The target is an HD domain protein.

Target sequence: MTNTSTLLEKALQIATDAHLYQVDKAGVPYIFHPIRVSNRCSTDDERIVALLHDTIEDTEVTAEYLLMEGFPRNIVDAILSVTRNEDENYEDFIKRSRLNPIGRQVKLHDLEDNMDITRLNELTEKDLYRLNKYIKAYKYLKE

Starting minibinder sequence: GAEEMLRLLMDSFVGVRNAIKATRESGLSQEEKEAIVRALIEVLKILADISDKFSKEDARRINQ

Predicted complex (target, then binder):
Amino acid sequence: MTNTSTLLEKALQIATDAHLYQVDKAGVPYIFHPIRVSNRCSTDDERIVALLHDTIEDTEVTAEYLLMEGFPRNIVDAILSVTRNEDENYEDFIKRSRLNPIGRQVKLHDLEDNMDITRLNELTEKDLYRLNKYIKAYKYLKE
Amino acid sequence: GAEEMLRLLMDSFVGVRNAIKATRESGLSQEEKEAIVRALIEVLKILADISDKFSKEDARRINQ
């Protein structure tokens, strides 16, 4: 039986491979976002999910692949709970993520990283709209 | 400048990722692999912190 420490290391390896050469809007290696989100988490299950939380959405990684690699179903379910479905509006997505205790915590920390305005040069109108949406989701997830 | 730092951060990340992969594929014991991978994970966390501080330093200068 693979312990959580070994799964955490495997999650990082999968995330680093999946996000290889991906960059954010500022040109920073994308992998640093899931690492920062993971660092905010309190449990190893949350840290694993945080490292992998964008892999299904943004890369070729699948839930089936993660199961084959040995991740338990509760971990894969948590990753799926924070993976937005095609045609799912944002409000419904946030409601769904709240139902999963691990996914809820990971999404809270994801929003914290996404709302870090100290990395912005200026606030555009699009930034204000996005931040207000994130603040609403954050407060809802905290309830 | 900023472009050189971003390139160095990407190169450093790729290097650490390659070292993790090589360690896992090596003939080392499982205990040795876990210890080395854990150390390399801490390096990735340091790189993430450096990236964050550099981004905040850059934004602060622009906003002055």

All structures and binding outcomes here are computed predictions, not measurements.

## Arg38→His and Ile41→Leu

The first variant combines Arg38→His and Ile41→Leu in the binder's second helix and ranks about level with the start, which remains the incumbent. Position 38 only grazes the target with either side chain, while leucine rests against target Glu9 and Leu12 just as isoleucine does. Some packing on target Tyr21 and Ile35 disappears at no evident net cost.

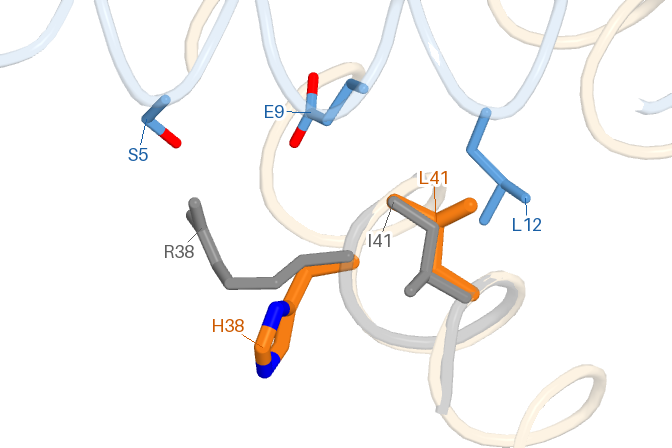
Arg38→His and Ile41→Leu, with old side chains in gray, new ones in orange, and target Ser5, Glu9 and Leu12 in blue. In every panel, a dashed line is a polar contact in that particular model; the discussion ignores those that don't recur across predictions.

## Ser51→Val

Ser51→Val, also in the second helix, is predicted to impair binding. The serine lies against target Phe32, and with valine the binder has no reliable modelled placement. A nonpolar group might seem a good partner for an aromatic ring, but the branched side chain may need more room than exists here.

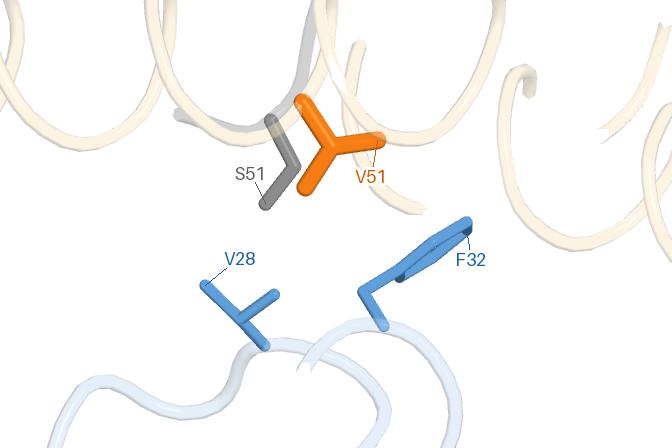
Ser51→Val beside target Val28 and Phe32.

## Phe13→Ser

With Phe13→Ser in the first helix, predicted binding is far weaker. The phenylalanine covers a largely nonpolar patch formed by target Thr16, Leu20 and Ile31. The variant's binding geometry is uncertain, but a small polar serine presumably cannot bury that surface as the ring does.

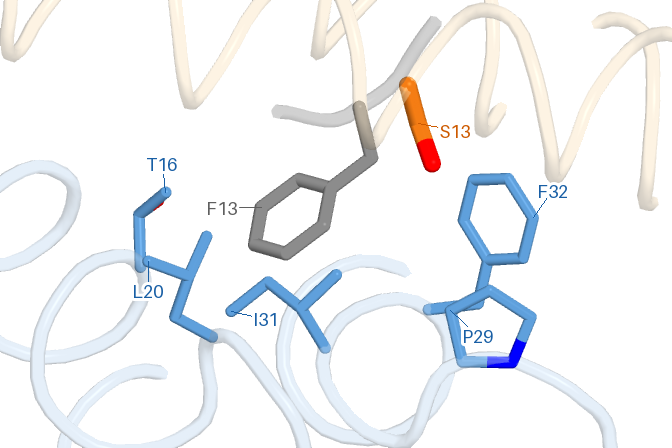
Phe13→Ser among target Thr16, Leu20, Pro29, Ile31 and Phe32.

## Ser51→Arg

Ser51→Arg ranks far worse than the incumbent. It puts a long, charged side chain where serine meets target Phe32, and no dependable complex emerges. Together with the valine result, this suggests a tight spot, perhaps with an added penalty for burying a charge.

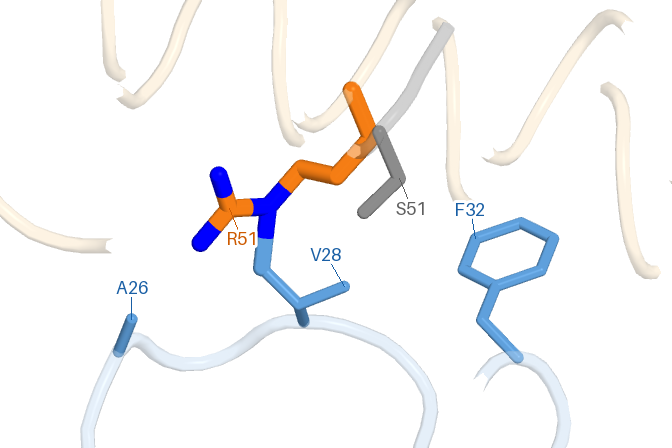
Ser51→Arg with target Ala26, Val28 and Phe32.

## Phe13→Arg

The predicted effect of Phe13→Arg is strongly negative. Again the binder cannot be placed with confidence, so its new contacts are unknown. Arginine has the size that serine lacks, which suggests that the patch around target Leu20 and Ile31 needs hydrophobic character as well as bulk.

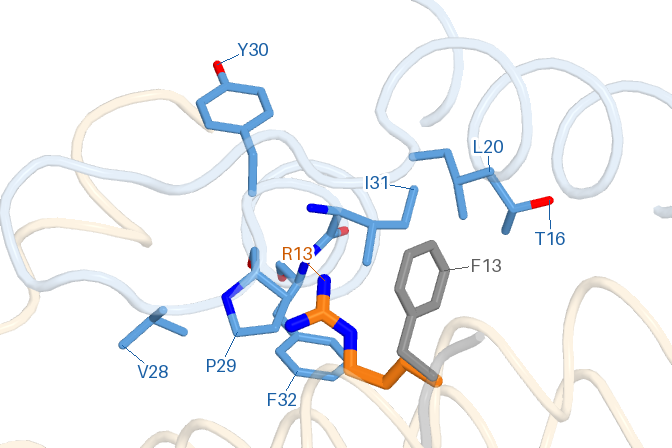
Phe13→Arg laid onto the incumbent's pose, with target residues including Thr16, Leu20, Pro29 and Ile31.

## Arg17→Glu and Lys45→Arg

Pairing Arg17→Glu in the first helix with Lys45→Arg in the second weakens predicted binding. In the incumbent, Arg17 forms a salt bridge with target Asp17 and lies along Thr16 and Leu20, while binder Lys45 meets target Asn39. The variant has no trustworthy pose. Repulsion between glutamate and the target aspartate is plausible, but the two substitutions are not tested separately.

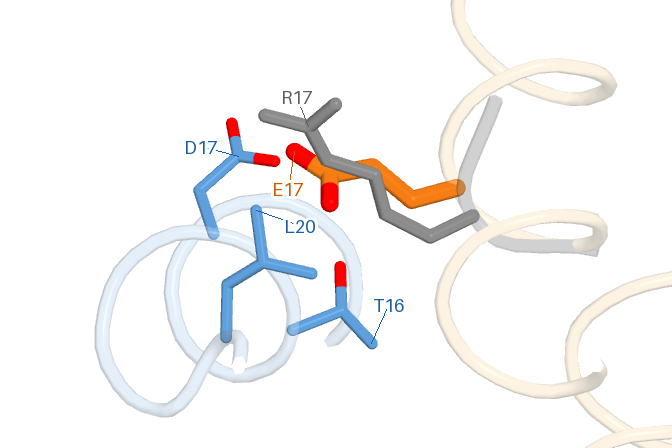
Arg17→Glu laid onto the incumbent's pose, near target Thr16, Asp17 and Leu20.

## Leu6→Lys

Leu6→Lys, early in the first helix, is predicted to improve binding and becomes part of the incumbent. Leucine presses on target loop residues Gly27 and Val28, whereas lysine only skims that loop. Elsewhere, binder Phe54 gains packing on target Val28, and binder Asn63 on target Asn121. The benefit may come from this resettling more than from any contact made by the lysine.

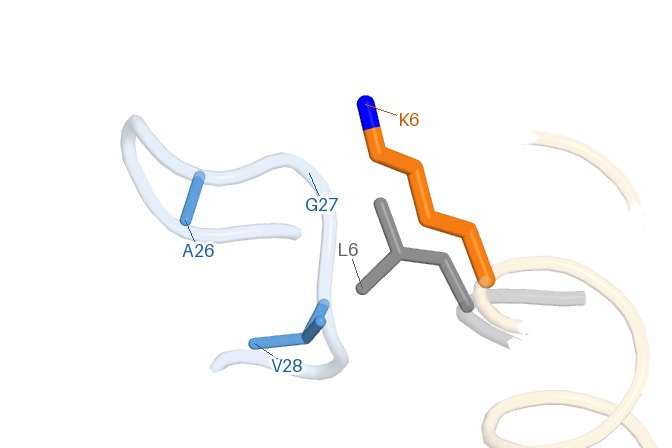
Leu6→Lys beside target Ala26, Gly27 and Val28.

## Lys21→Tyr

The first-helix variant Lys21→Tyr ranks worse than the new incumbent. Lysine hardly reaches target Gln13 and Asp17, while tyrosine hydrogen-bonds to Asp17, and binder Lys6 gains a hydrogen bond to the backbone of target Ala26. However, binder Leu44, Phe54 and Asn63 lose packing on target Ile35, Val28 and Asn121, respectively. The added polar contacts apparently do not repay those losses.

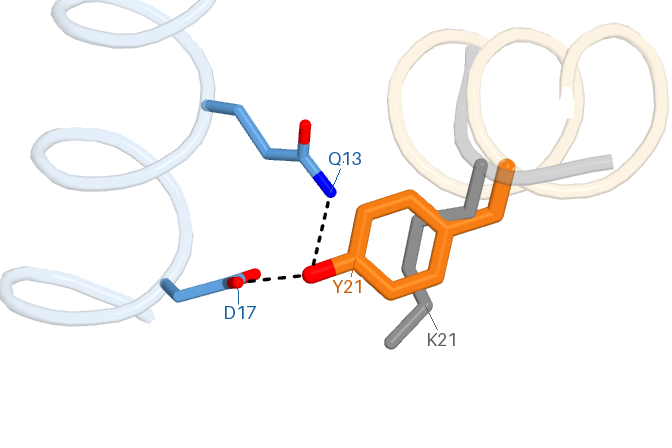
Lys21→Tyr with target Gln13 and Asp17.

## Ile62→Lys

Ile62→Lys, near the end of the second helix, has a positive predicted effect and is carried forward. Isoleucine sits against target Asn121, which lysine merely brushes. Binder Ala59 now meets target Arg119, and binder Asn63 moves its hydrogen bond from the backbone of target Asn121 to that of Glu122. A flexible, charged residue may suit this polar loop better than a hydrophobic one.

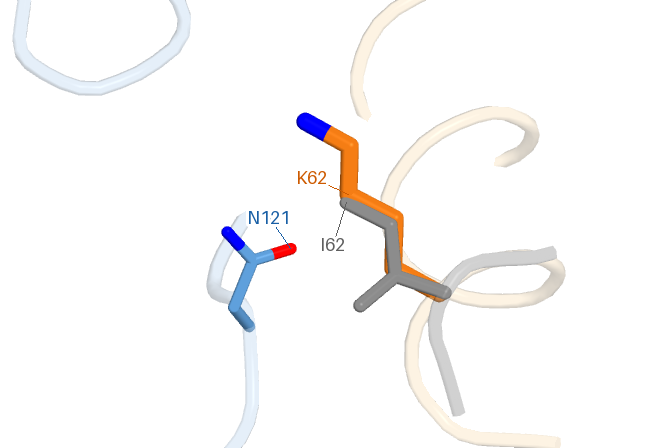
Ile62→Lys next to target Asn121.

## Arg17→Asn

Predicted binding is much weaker with Arg17→Asn. Asparagine hydrogen-bonds to target Thr16 and Asp17 but gives up arginine's salt bridge and its packing along Thr16 and Leu20. Binder Lys21 supplies a replacement bridge to target Asp17 without rescuing the variant, so arginine's long aliphatic stem probably matters alongside its charge.

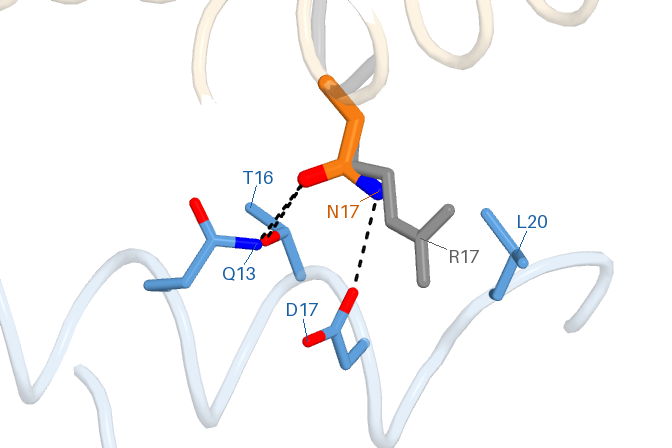
Arg17→Asn with target Gln13, Thr16, Asp17 and Leu20.

## Lys21→Arg

Lys21→Arg leaves predicted binding essentially unchanged and is not kept. The incumbent's lysine has no consistent partner, and arginine makes only glancing contact with target Asp17. Exchanging one positive side chain for another at the rim seems to matter little.

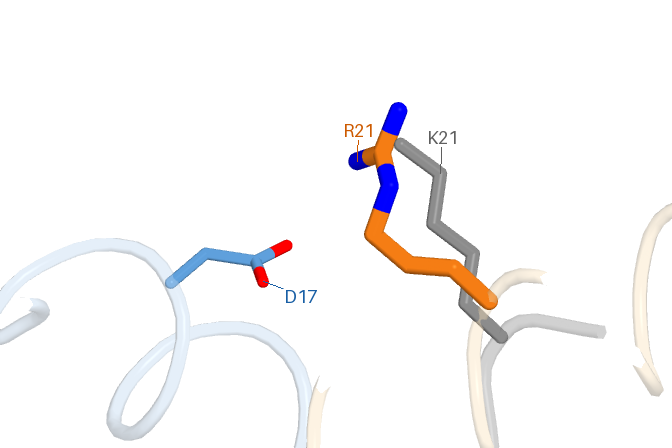
Lys21→Arg near target Asp17.

## Leu44→Tyr

Leu44→Tyr, midway along the second helix, ranks about the same, so the incumbent stands. Tyrosine retains leucine's contact with target Leu12 and also reaches Thr16 and Ile35, but binder Ala48 loses its hold on that isoleucine. The larger ring may simply redistribute the packing.

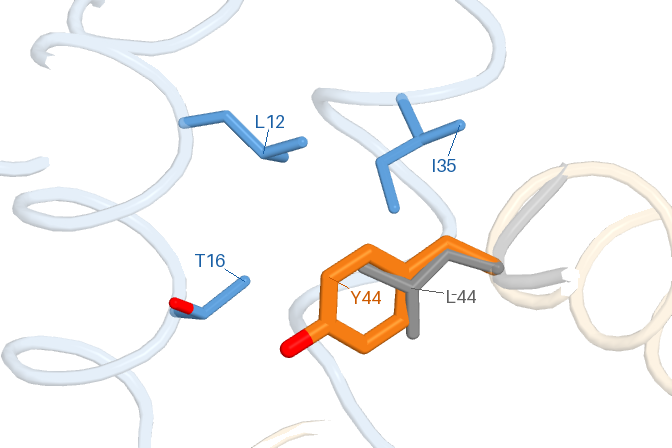
Leu44→Tyr among target Leu12, Thr16 and Ile35.

## Ser55→Trp

Ser55→Trp in the second helix is predicted to impair binding severely. Tryptophan keeps serine's contact with target Arg119 and extends to Val28. Binder Leu9 gains packing on target Phe32, but binder Phe54 loses target Val28 and binder Asn63 loses its hydrogen bond to target Glu122. The bulky ring may be making its contacts at its neighbours' expense.

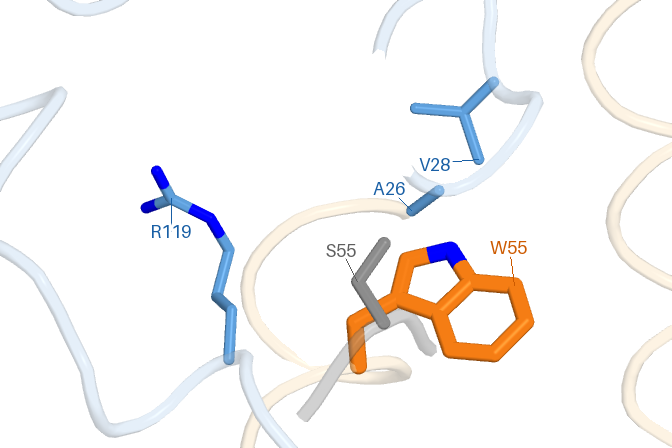
Ser55→Trp with target Ala26, Val28 and Arg119.

## Met10→Val

Met10→Val in the first helix ranks far worse. Methionine spans target Tyr21 and Pro29, while the shorter valine reaches only Pro29. Binder Lys6, Leu9 and Asn63 also lose packing, although Lys6 gains a hydrogen bond to the target backbone. Methionine's length and flexibility appear important for fitting this loop.

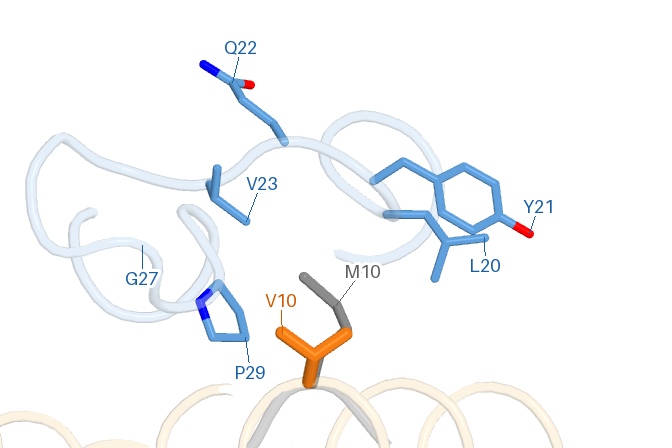
Met10→Val beside target residues including Leu20, Tyr21, Gly27 and Pro29.

## Ser51→Leu and Phe54→Trp

Together, Ser51→Leu and Phe54→Trp have a large negative predicted effect. Both enlarge second-helix residues that already touch the target, at Phe32 and Val28 respectively, and the resulting complex is too uncertain to read. Crowding at position 51 would agree with the valine and arginine variants, though the tryptophan may also contribute.

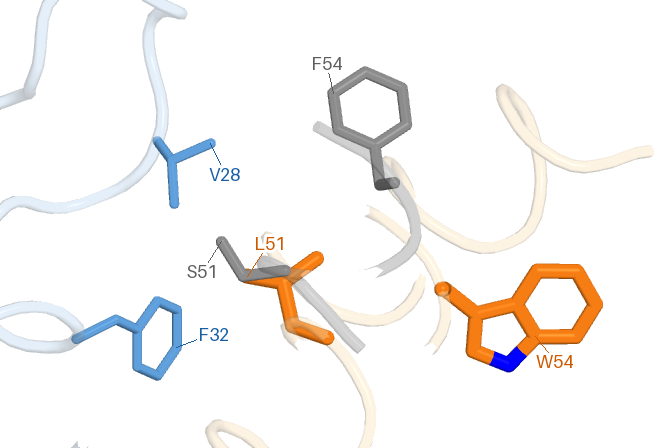
Ser51→Leu and Phe54→Trp with target Val28 and Phe32.

## Ile41→Phe

With Ile41→Phe, predicted binding is far stronger, and the variant becomes the incumbent. Just before this substitution, isoleucine packs only against target Leu12, whereas phenylalanine engages target Leu8, Leu12, Ile35 and Leu51. Binder Ile20 also settles onto target Leu12 and Gln13.

The ring appears to fill a hydrophobic pocket among the target's helices that neither isoleucine nor the earlier leucine reaches. That gain seems to outweigh two drawbacks: binder Asp52 loses packing on target Arg36, and binder Arg24 ends up near the like charge of target Lys10.

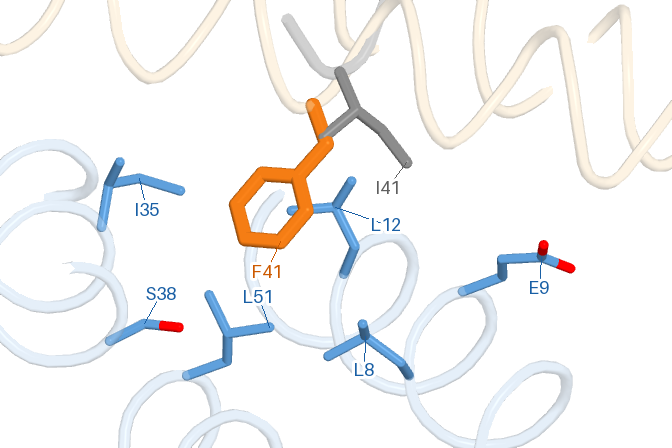
Ile41→Phe among target Leu8, Glu9, Leu12, Ile35, Ser38 and Leu51.

## Leu47→Tyr

The predicted effect of Leu47→Tyr in the second helix is neutral, and leucine stays. Either side chain leans on target Phe32, so a ring seems to offer nothing extra here. A new contact between binder Arg38 and target Glu9 brings no evident advantage.

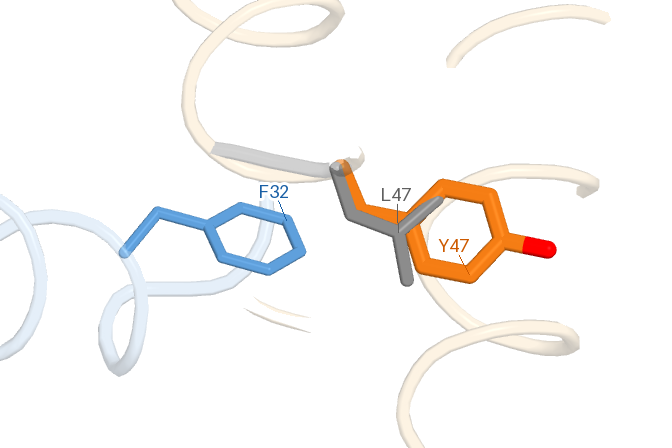
Leu47→Tyr beside target Phe32.

## Val37→Ile

Val37→Ile ranks on a par with the incumbent and is not adopted. Both branched side chains, early in the second helix, rest on target Glu9. The extra carbon finds no new partner, which fits the unchanged ranking.

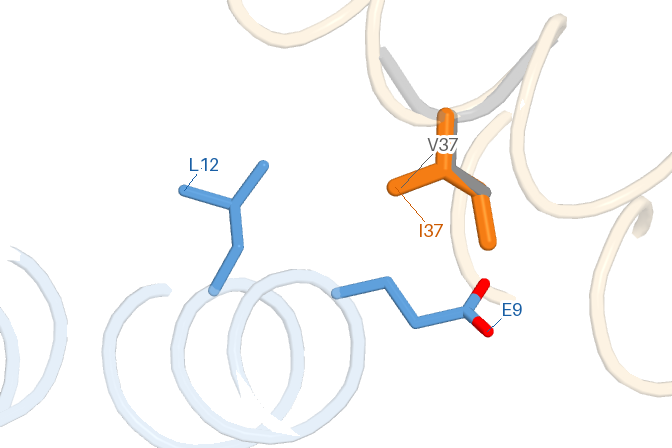
Val37→Ile with target Glu9 and Leu12.

## Arg24→Phe and Ser55→Val

Combining Arg24→Phe in the first helix with Ser55→Val in the second is predicted to improve binding, and both are kept. Phenylalanine gives up arginine's hydrogen bond to target Gln13, but removes the positive charge beside target Lys10 and lies against Glu9 and Gln13. Valine retains serine's contact with target Arg119 and adds Ala26 and Val28 without costing binder Phe54 its contact, as tryptophan does.

Binder Glu34 also ceases to sit near the like charge of target Glu9, and binder Val14, Arg17 and Glu34 make new packing contacts. Reduced repulsion and a closer fit could both help, but neither substitution can be credited alone.

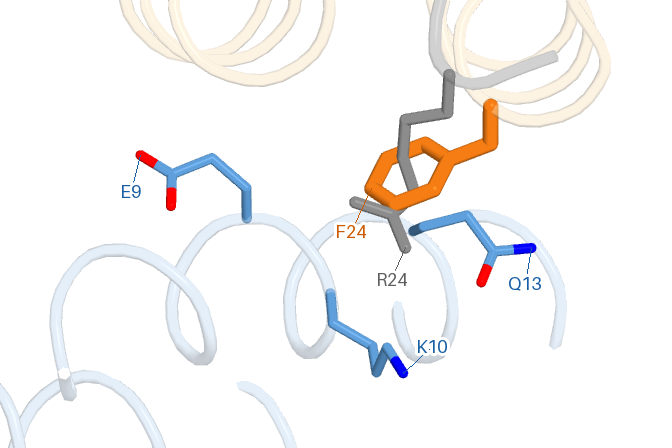
Arg24→Phe with target Glu9, Lys10 and Gln13.

## The resulting design

The best design carries Leu6→Lys, Arg24→Phe, Ile41→Phe, Ser55→Val and Ile62→Lys. It ranks far better than the start, and its interface is predicted with confidence.

Final sequence: GAEEMKRLLMDSFVGVRNAIKATFESGLSQEEKEAIVRALFEVLKILADISDKFVKEDARRKNQ

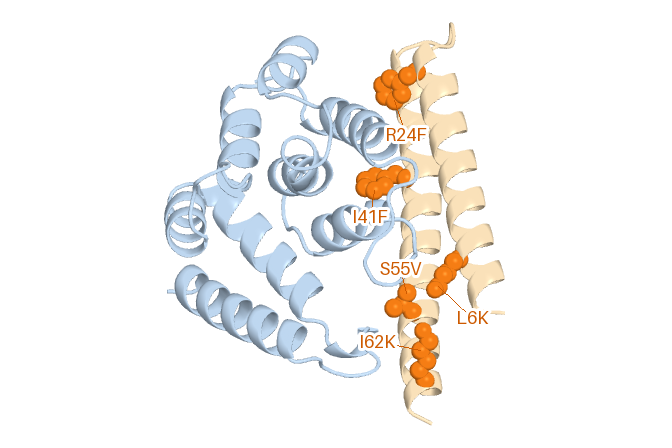
The whole final complex, with the target in pale blue, the binder in pale orange and the side chains that differ from the start as orange spheres.

## What this target wants

The predictions favor hydrophobic anchors on both binder helices. Phe41 occupies the target pocket of Leu8, Leu12, Ile35 and Leu51, binder Phe13 covers target Thr16, Leu20 and Ile31, and binder Met10 spans target Tyr21 and Pro29. They also favor arginine at binder position 17, where it combines packing with a salt bridge to target Asp17. Binder Asp52 and Lys56 form modelled salt bridges with target Arg119 and Asp116, though no variant tests them.

At the edges, lysine ranks above the original aliphatic residues at binder positions 6 and 62, and Phe24 and Val55 are favored as a pair. The substitutions tried at positions 37, 38, 44 and 47 make little difference.

The predictions argue against polar or charged replacements for binder Phe13, shortening Met10 or Arg17, enlarging Ser51, and placing tyrosine at 21 or tryptophan at 55. Added bulk appears most useful where it enters unfilled hydrophobic space while leaving neighbouring contacts intact.